# Reshaping a minibinder against an OmpA-like protein

The starting design is a 64-residue minibinder with four helices. Its target is an OmpA-like transmembrane domain-containing protein from a Burkholderiales bacterium, and the prediction cannot say with confidence where on that protein the design sits. None of these binders has been made or tested, so every structure and every effect on binding is computed.

Target sequence: MDMKKLIAAAALLACVGGASAQVYVGGALGATNQDVDCQGASKCDKNAVGGKLYAGYAIDPVFALEAGYANFGKFSASGNVSGVGLVSVDLRSSAVFILGAIRGTVAPDMKLVGRLGMANVTSKIDVSVPSASGSDSMSEISAYYGIGLEYTINKNLSASVEADFTKAADVAETGNGLIRMISVGAQYRF

Starting binder: SQEEFDAAYREAQANGMSPFDFIMMYMLAQNMGPEAAEEYRRAKKEGKPVNRLRILLYLIKHFN

Predicted starting complex, target first:
Amino acid sequence: MDMKKLIAAAALLACVGGASAQVYVGGALGATNQDVDCQGASKCDKNAVGGKLYAGYAIDPVFALEAGYANFGKFSASGNVSGVGLVSVDLRSSAVFILGAIRGTVAPDMKLVGRLGMANVTSKIDVSVPSASGSDSMSEISAYYGIGLEYTINKNLSASVEADFTKAADVAETGNGLIRMISVGAQYRF
Amino acid sequence: SQEEFDAAYREAQANGMSPFDFIMMYMLAQNMGPEAAEEYRRAKKEGKPVNRLRILLYLIKHFN
């Protein structure tokens, strides 16, 4: 499923009759980390900037269904290799997810949220040398889970701090490394 | 040389080798000998797991 179809599906869910007070959308931006073996390479960065966009349907005050997209950014490494020149490696991961969400009030205007479900995680590896480049990609279904705190700003708007976790696809036999995202976000309830 | 690289790259593409795998084999041959590149190709052909990222990072660290 491509991005345009996901955006269209989210828009249709928001426009469905009876969607007002039960439908919400949200987004978050933050830092990501992917667990890969750098073998001590000095130019190996396991951290990136990522984000997510999602739509949800509150079944009741406790339970909701969510669907969305996360981009976890780029892991990169580079260095010179004898006889070849400068070599650059990029590993990018993104996910399309469907989650159940459970919320509980822990303080005035604050809710603890737990998320659990499945994602189709797509990972792509790119290698570049002075004369050529190559890439490979793979998609796998993985568990997607997270925890967060939501602060209610007003009847429609909340702010959040969230931690999300999933596993990268095993592209180029890199292994199914754990991806972590710590983010701040906002959520709008219709 | 660049000419040798380009000729080998075109030959590999004609034989259906992915650009990624060609770059891997080229770097292995240059730094660890043609036997290492052949081992890579054979492992890929047999469907054995080959951690391409680990190999790339190893080459970057040890053959600069």

Each round makes one or two replacements in the parent sequence, meaning the best binder so far, and compares the variant with it.

## Round 1: Gln30Arg and Leu53Lys

Gln30 in the binder's second helix and Leu53 in its fourth both become positively charged. With the parent's placement uncertain, neither has a known partner on the target.

The variant ranks worse and has no reliable binding mode either. Trading leucine for lysine may remove useful hydrophobic surface, but the two effects cannot be separated. The parent stays.

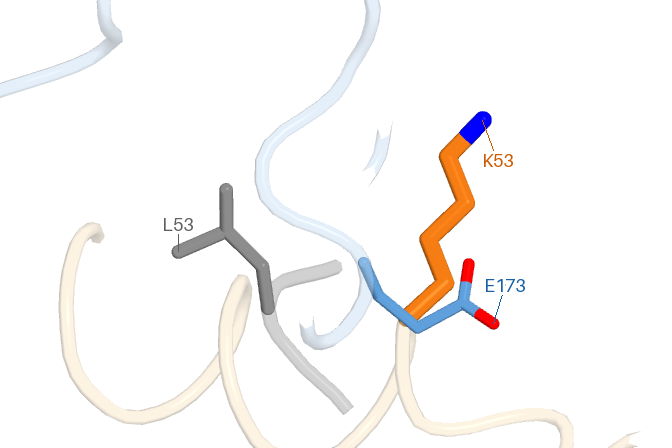
Leu53Lys near the target's Glu173, with the old binder laid onto the new pose, the old side chain in gray, the new one in orange and target residues in blue. The close-ups each come from a single predicted structure, whose polar contacts are dashed; some don't hold up in repeat predictions, and the text doesn't count them.

## Round 2: Tyr58His and Ile60Leu

Both replacements fall in helix 4, where the old residues have no established contacts. One gives a smaller aromatic ring, and the other moves the branch point of an aliphatic side chain.

Predicted binding is reduced, and the pair is dropped. The binder's position remains unsettled, leaving no contacts to explain the decline.

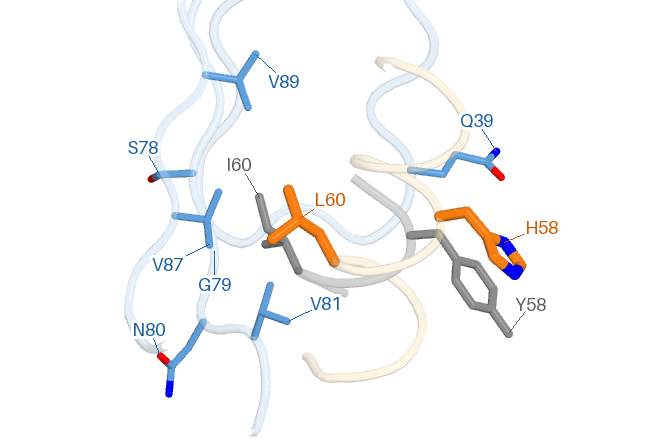
Ile60Leu and Tyr58His, with target residues including Gln39, Gly79, Val81 and Val87.

## Round 3: Lys44Asn and Leu57Pro

Lys44 in helix 3 loses its charge, while Leu57 in helix 4 becomes proline. Neither can yet be assigned a target contact.

This combination is predicted to be deleterious and is set aside. Docking is still uncertain. Proline lacks the backbone NH needed for helical hydrogen bonding, which makes it a plausible culprit, though the lost charge could also matter.

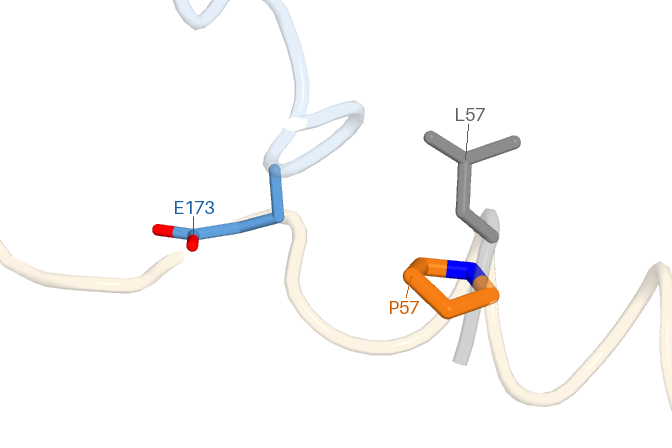
Leu57Pro near the target's Glu173, with the old binder laid onto the new pose.

## Round 4: Met27Phe

A rigid aromatic ring replaces the flexible Met27 in helix 2, whose partners in the parent are unknown.

The phenylalanine variant ranks worse, so methionine stays. No dependable complex emerges to show why, but adding hydrophobic bulk here is evidently not enough.

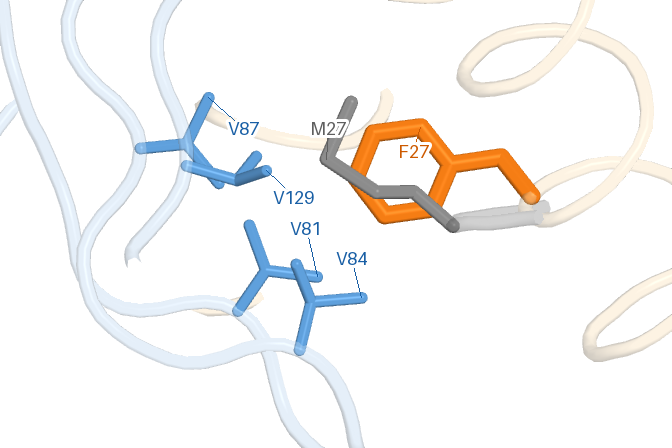
Met27Phe with the target's Val81, Val84, Val87 and Val129.

## Round 5: Val50Arg and Asn51Arg

Two neighbors in the loop before helix 4 become arginines. Neither Val50 nor Asn51 has a defined role in binding.

Predicted binding is reduced, and the parent is kept. The variant also lacks a trustworthy placement. With Arg52 and Arg54 already nearby in the binder, the replacements may crowd too much positive charge into a short stretch.

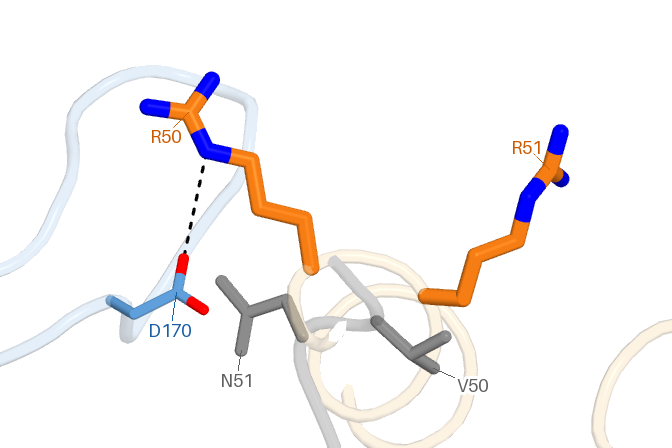
Asn51Arg and Val50Arg near the target's Asp170, with the old binder laid onto the new pose.

## Round 6: Phe20Ser

Phe20 in helix 2, also without known contacts, gives way to a small polar serine.

The replacement is predicted to be deleterious and is discarded. The binding mode stays unresolved, although the decline would fit a position that needs some nonpolar surface.

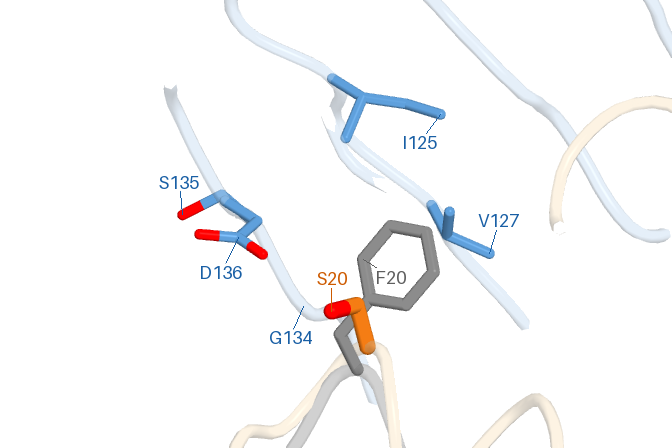
Phe20Ser with the target's Ile125, Val127, Gly134, Ser135 and Asp136.

## Round 7: Phe20Met and Leu59Ala

Here Phe20 becomes methionine, and Leu59 in helix 4 is trimmed to alanine. Both old residues belong to a parent with no settled interface.

The variant ranks far better and becomes the parent sequence. The binder now takes up a well-defined position. Met20 lies across the target's strand residues Ile125, Val127, Gly134 and Ser135, while Ala59 touches the target's Val81.

Methionine is hydrophobic like phenylalanine but can bend, which may let it follow this surface more closely than a ring can. Because the replacements arrive together, neither can take sole credit.

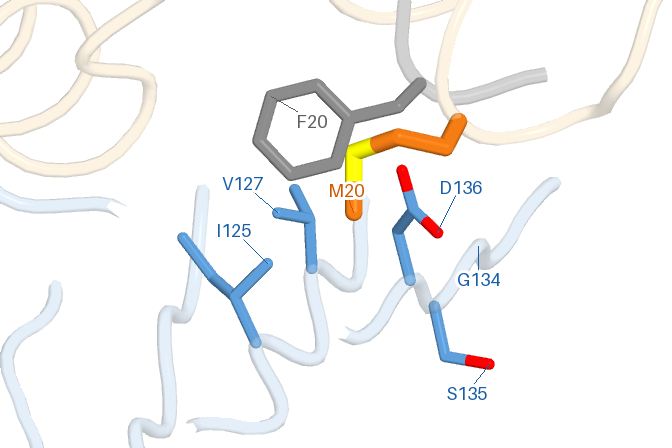
Phe20Met with the target's Ile125, Val127, Gly134, Ser135 and Asp136.

## Round 8: Met20Gln

Glutamine has about the same reach as methionine but ends in a polar amide. It replaces the Met20 that covers the target's Ile125, Val127, Gly134 and Ser135.

Predicted binding is sharply reduced, and the defined placement is lost. An amide probably finds too few hydrogen-bond partners against isoleucine and valine. Taken with the serine result, this suggests that position 20 needs to be nonpolar. Met20 stays.

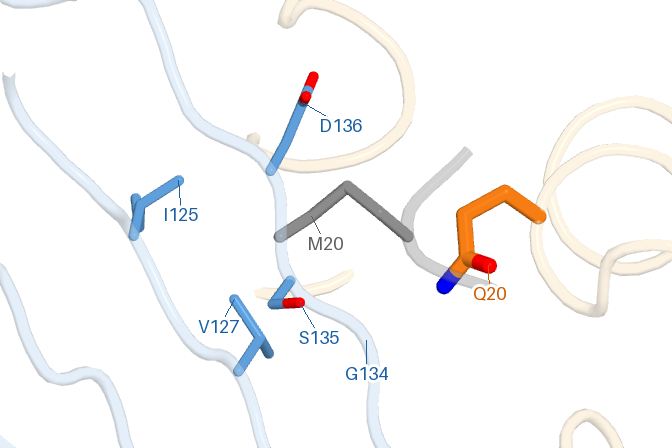
Met20Gln beside the target's Ile125, Val127, Gly134 and Ser135, with the variant laid onto the parent's pose.

## Round 9: Ile60His

Ile60 in helix 4 rests against three small target residues, Ala41, Ser78 and Gly79. This round puts histidine there.

The variant ranks far worse and can no longer be placed reliably, so it is dropped. Small residues leave a strand's backbone exposed to close contact, and a flat, polar ring may fit that surface less well than compact isoleucine.

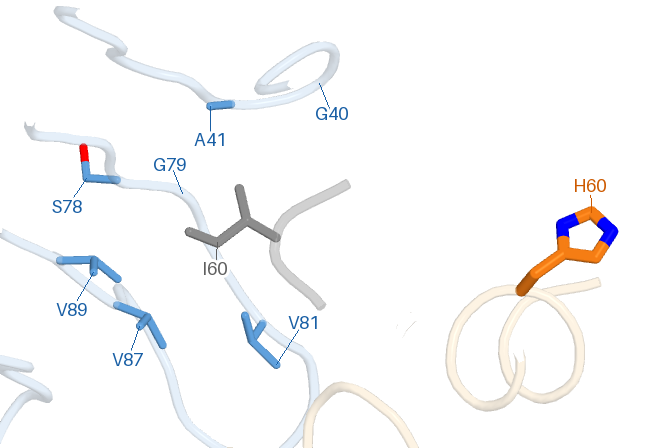
Ile60His near the target's Ala41, Ser78 and Gly79, with the variant laid onto the parent's pose.

## Round 10: Asn51Glu and Leu53Tyr

The binder's loop residue Asn51 touches the target's Val171, and Leu53 touches both Phe75 and Val171. They become glutamate and tyrosine.

Together they are predicted to be strongly deleterious, and the parent stands. The variant has no convincing binding mode. Glutamate could be repelled by the target's nearby Asp170, or tyrosine could be too large for leucine's place.

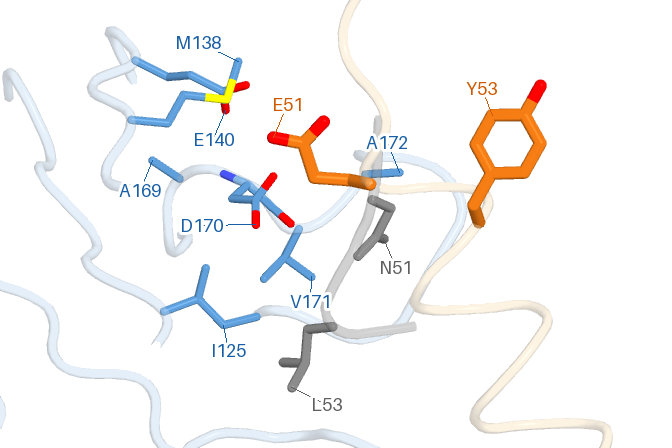
Leu53Tyr and Asn51Glu near the target's Ile125, Asp170 and Val171, with the variant laid onto the parent's pose.

## Round 11: Tyr9Trp and Lys44Tyr

Tyr9 in helix 1 leans on the target's Ala132, while Lys44 forms a salt bridge with the target's Asp136. Both receive larger aromatic side chains.

Predicted binding is greatly reduced, and the docking becomes uncertain again. Tyrosine cannot keep the salt bridge, and tryptophan may crowd the contact with Ala132. Either could account for the loss, and neither is kept.

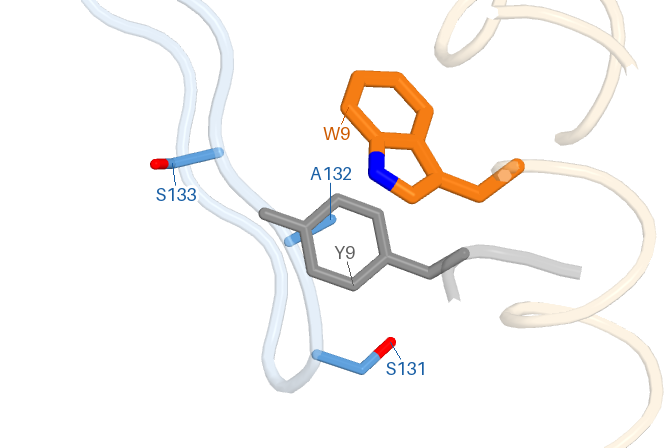
Tyr9Trp with the target's Ser131, Ala132 and Ser133.

## Round 12: Arg52Gln

Arg52, at the start of helix 4, lies against the target's Asp136 and forms salt bridges with both it and Asp170. Glutamine is shorter and uncharged.

The replacement is predicted to be beneficial, and this variant becomes the parent sequence. Gln52 hydrogen-bonds to Asp136 and touches both that residue and the target's Ile125. The binder's Asp21 also ends up near Asp136, a potentially repulsive pairing.

The contacts alone do not explain why giving up two salt bridges helps. Perhaps the smaller, neutral side chain fits better at the edge of a hydrophobic patch while still serving Asp136.

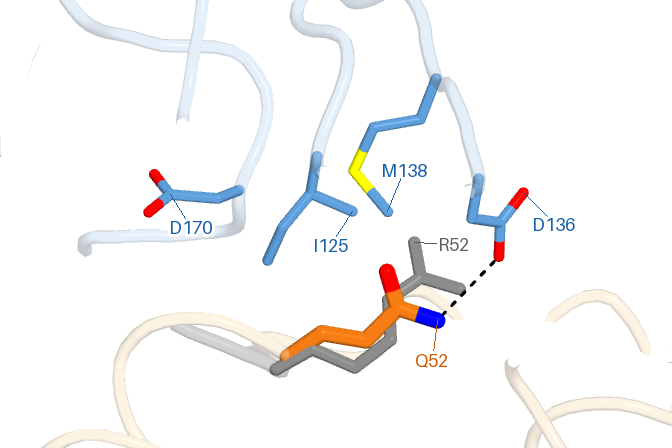
Arg52Gln with the target's Ile125, Asp136, Met138 and Asp170.

## Round 13: Asn31Thr and Lys61Thr

Asn31 in helix 2 hydrogen-bonds to the backbone of the target's Ser82. Lys61 in helix 4 forms a salt bridge with the target's Asp37 and lies along Gln39, hydrogen-bonding to it. Both become threonine.

The variant ranks far worse and is dropped. Thr31 only grazes the target's Val81 and Ser82, and Thr61 touches Ala41 instead. Elsewhere, the binder's Gln30, Pro49 and Ile60 gain contacts with the target's Val84, Glu173 and Val87, respectively, and Asp21 moves away from Asp136. The binder's Met27 loses Val81, and Gln52 loses Ile125.

Threonine seems too short to preserve the polar links to these two target loops, and the scattered gains do not compensate.

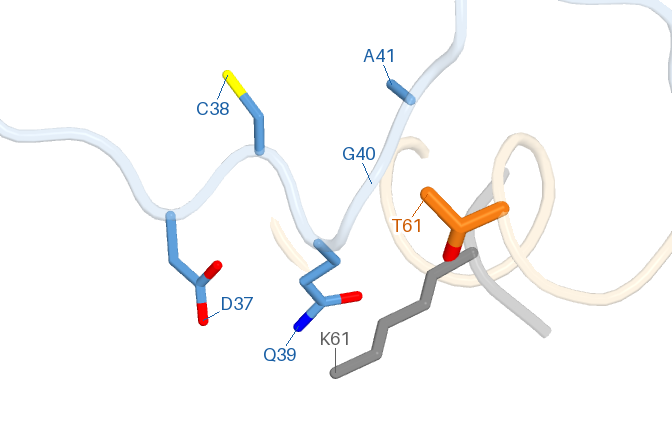
Lys61Thr with the target's Asp37, Gln39 and Ala41.

## Round 14: Met27Phe and Ile60Phe

The binder's Met27 now contacts the target's Val81 and Val84, while Ile60 sits against Ala41, Ser78 and Gly79. Each is replaced by phenylalanine.

Predicted binding is heavily reduced, with no reliable placement, so the parent is retained. The blame cannot be divided, but Met27Phe alone also ranked worse in the starting design, and position 60 fared badly with histidine. Both sites may be too tight for a rigid ring.

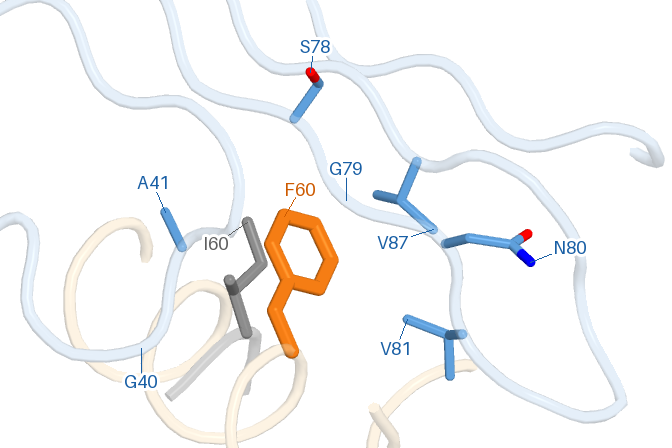
Ile60Phe with target residues including Ala41, Ser78, Gly79 and Val81.

## Round 15: Lys44Arg and Ala59Leu

Lys44, paired with the target's Asp136, becomes arginine. Ala59, which touches the target's Val81, returns to the original leucine.

Predicted binding is improved, and both replacements are carried forward. Arg44 keeps the salt bridge, and Leu59 keeps the Val81 contact. The binder's Ile23 gains a contact with the target's Val127, and Asn31 settles against Ser82, while Met27 loses Val81 and Gln52 loses Ile125.

Arginine may engage the carboxylate more fully, and leucine may cover more of the valine, but their contributions are not isolated. Alanine at position 59 is not needed for a well-defined complex in this background.

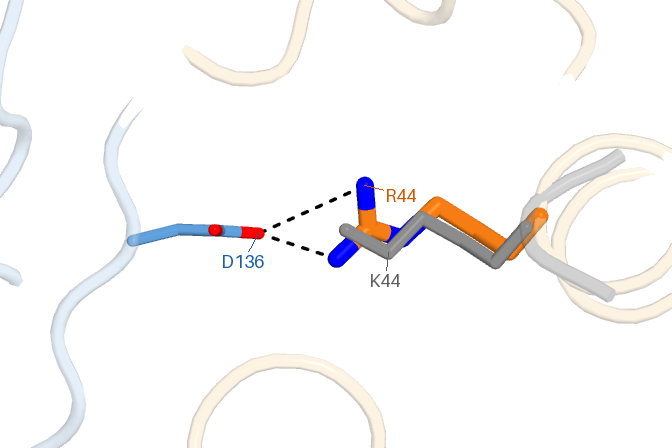
Lys44Arg with the target's Asp136.

## The resulting design

The best design overall carries Phe20Met, Lys44Arg and Arg52Gln. It ranks far better than the start, and its interface is predicted with confidence.

Final binder: SQEEFDAAYREAQANGMSPMDFIMMYMLAQNMGPEAAEEYRRARKEGKPVNQLRILLYLIKHFN

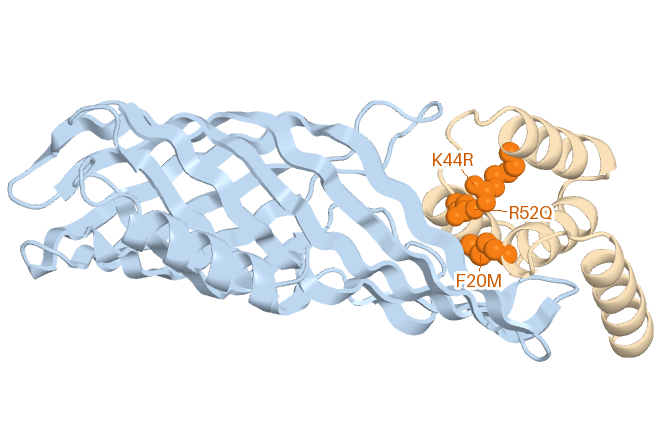
The whole final complex, with the target in pale blue, the binder in pale orange and side chains that differ from the start as orange spheres.

## What this target wants from a binder

The predictions favor nonpolar, largely aliphatic side chains against the target's strands. The binder's Met20, Ile23, Leu53 and Leu56 together cover the target's Val89, Ile125, Val127 and Val129. Met27, Leu59 and Ile60 meet a second patch formed by the target's Ala41, Gly79, Val81, Val84 and Val87. Aromatics appear at the edges, with the binder's Phe5 and Tyr9 on the target's Ala132 and Tyr26 on Val84. Several of these positions were never varied, so their roles rest on modelled contacts alone.

Around that core, the favored arrangement gives the target's Asp136 a positive partner at binder position 44 and a neutral hydrogen-bond donor at 52. It also keeps polar side chains able to reach the target's loops: Asn31 to the Ser82 backbone, Lys61 to Gln39 and Gln2 to Ser131.

The predictions argue against polar residues at position 20, rings at 27 and 60, and shortening 31 and 61 together. They also caution against choosing residues for salt bridges alone, since at position 52 a neutral glutamine ranks better than an arginine that makes them.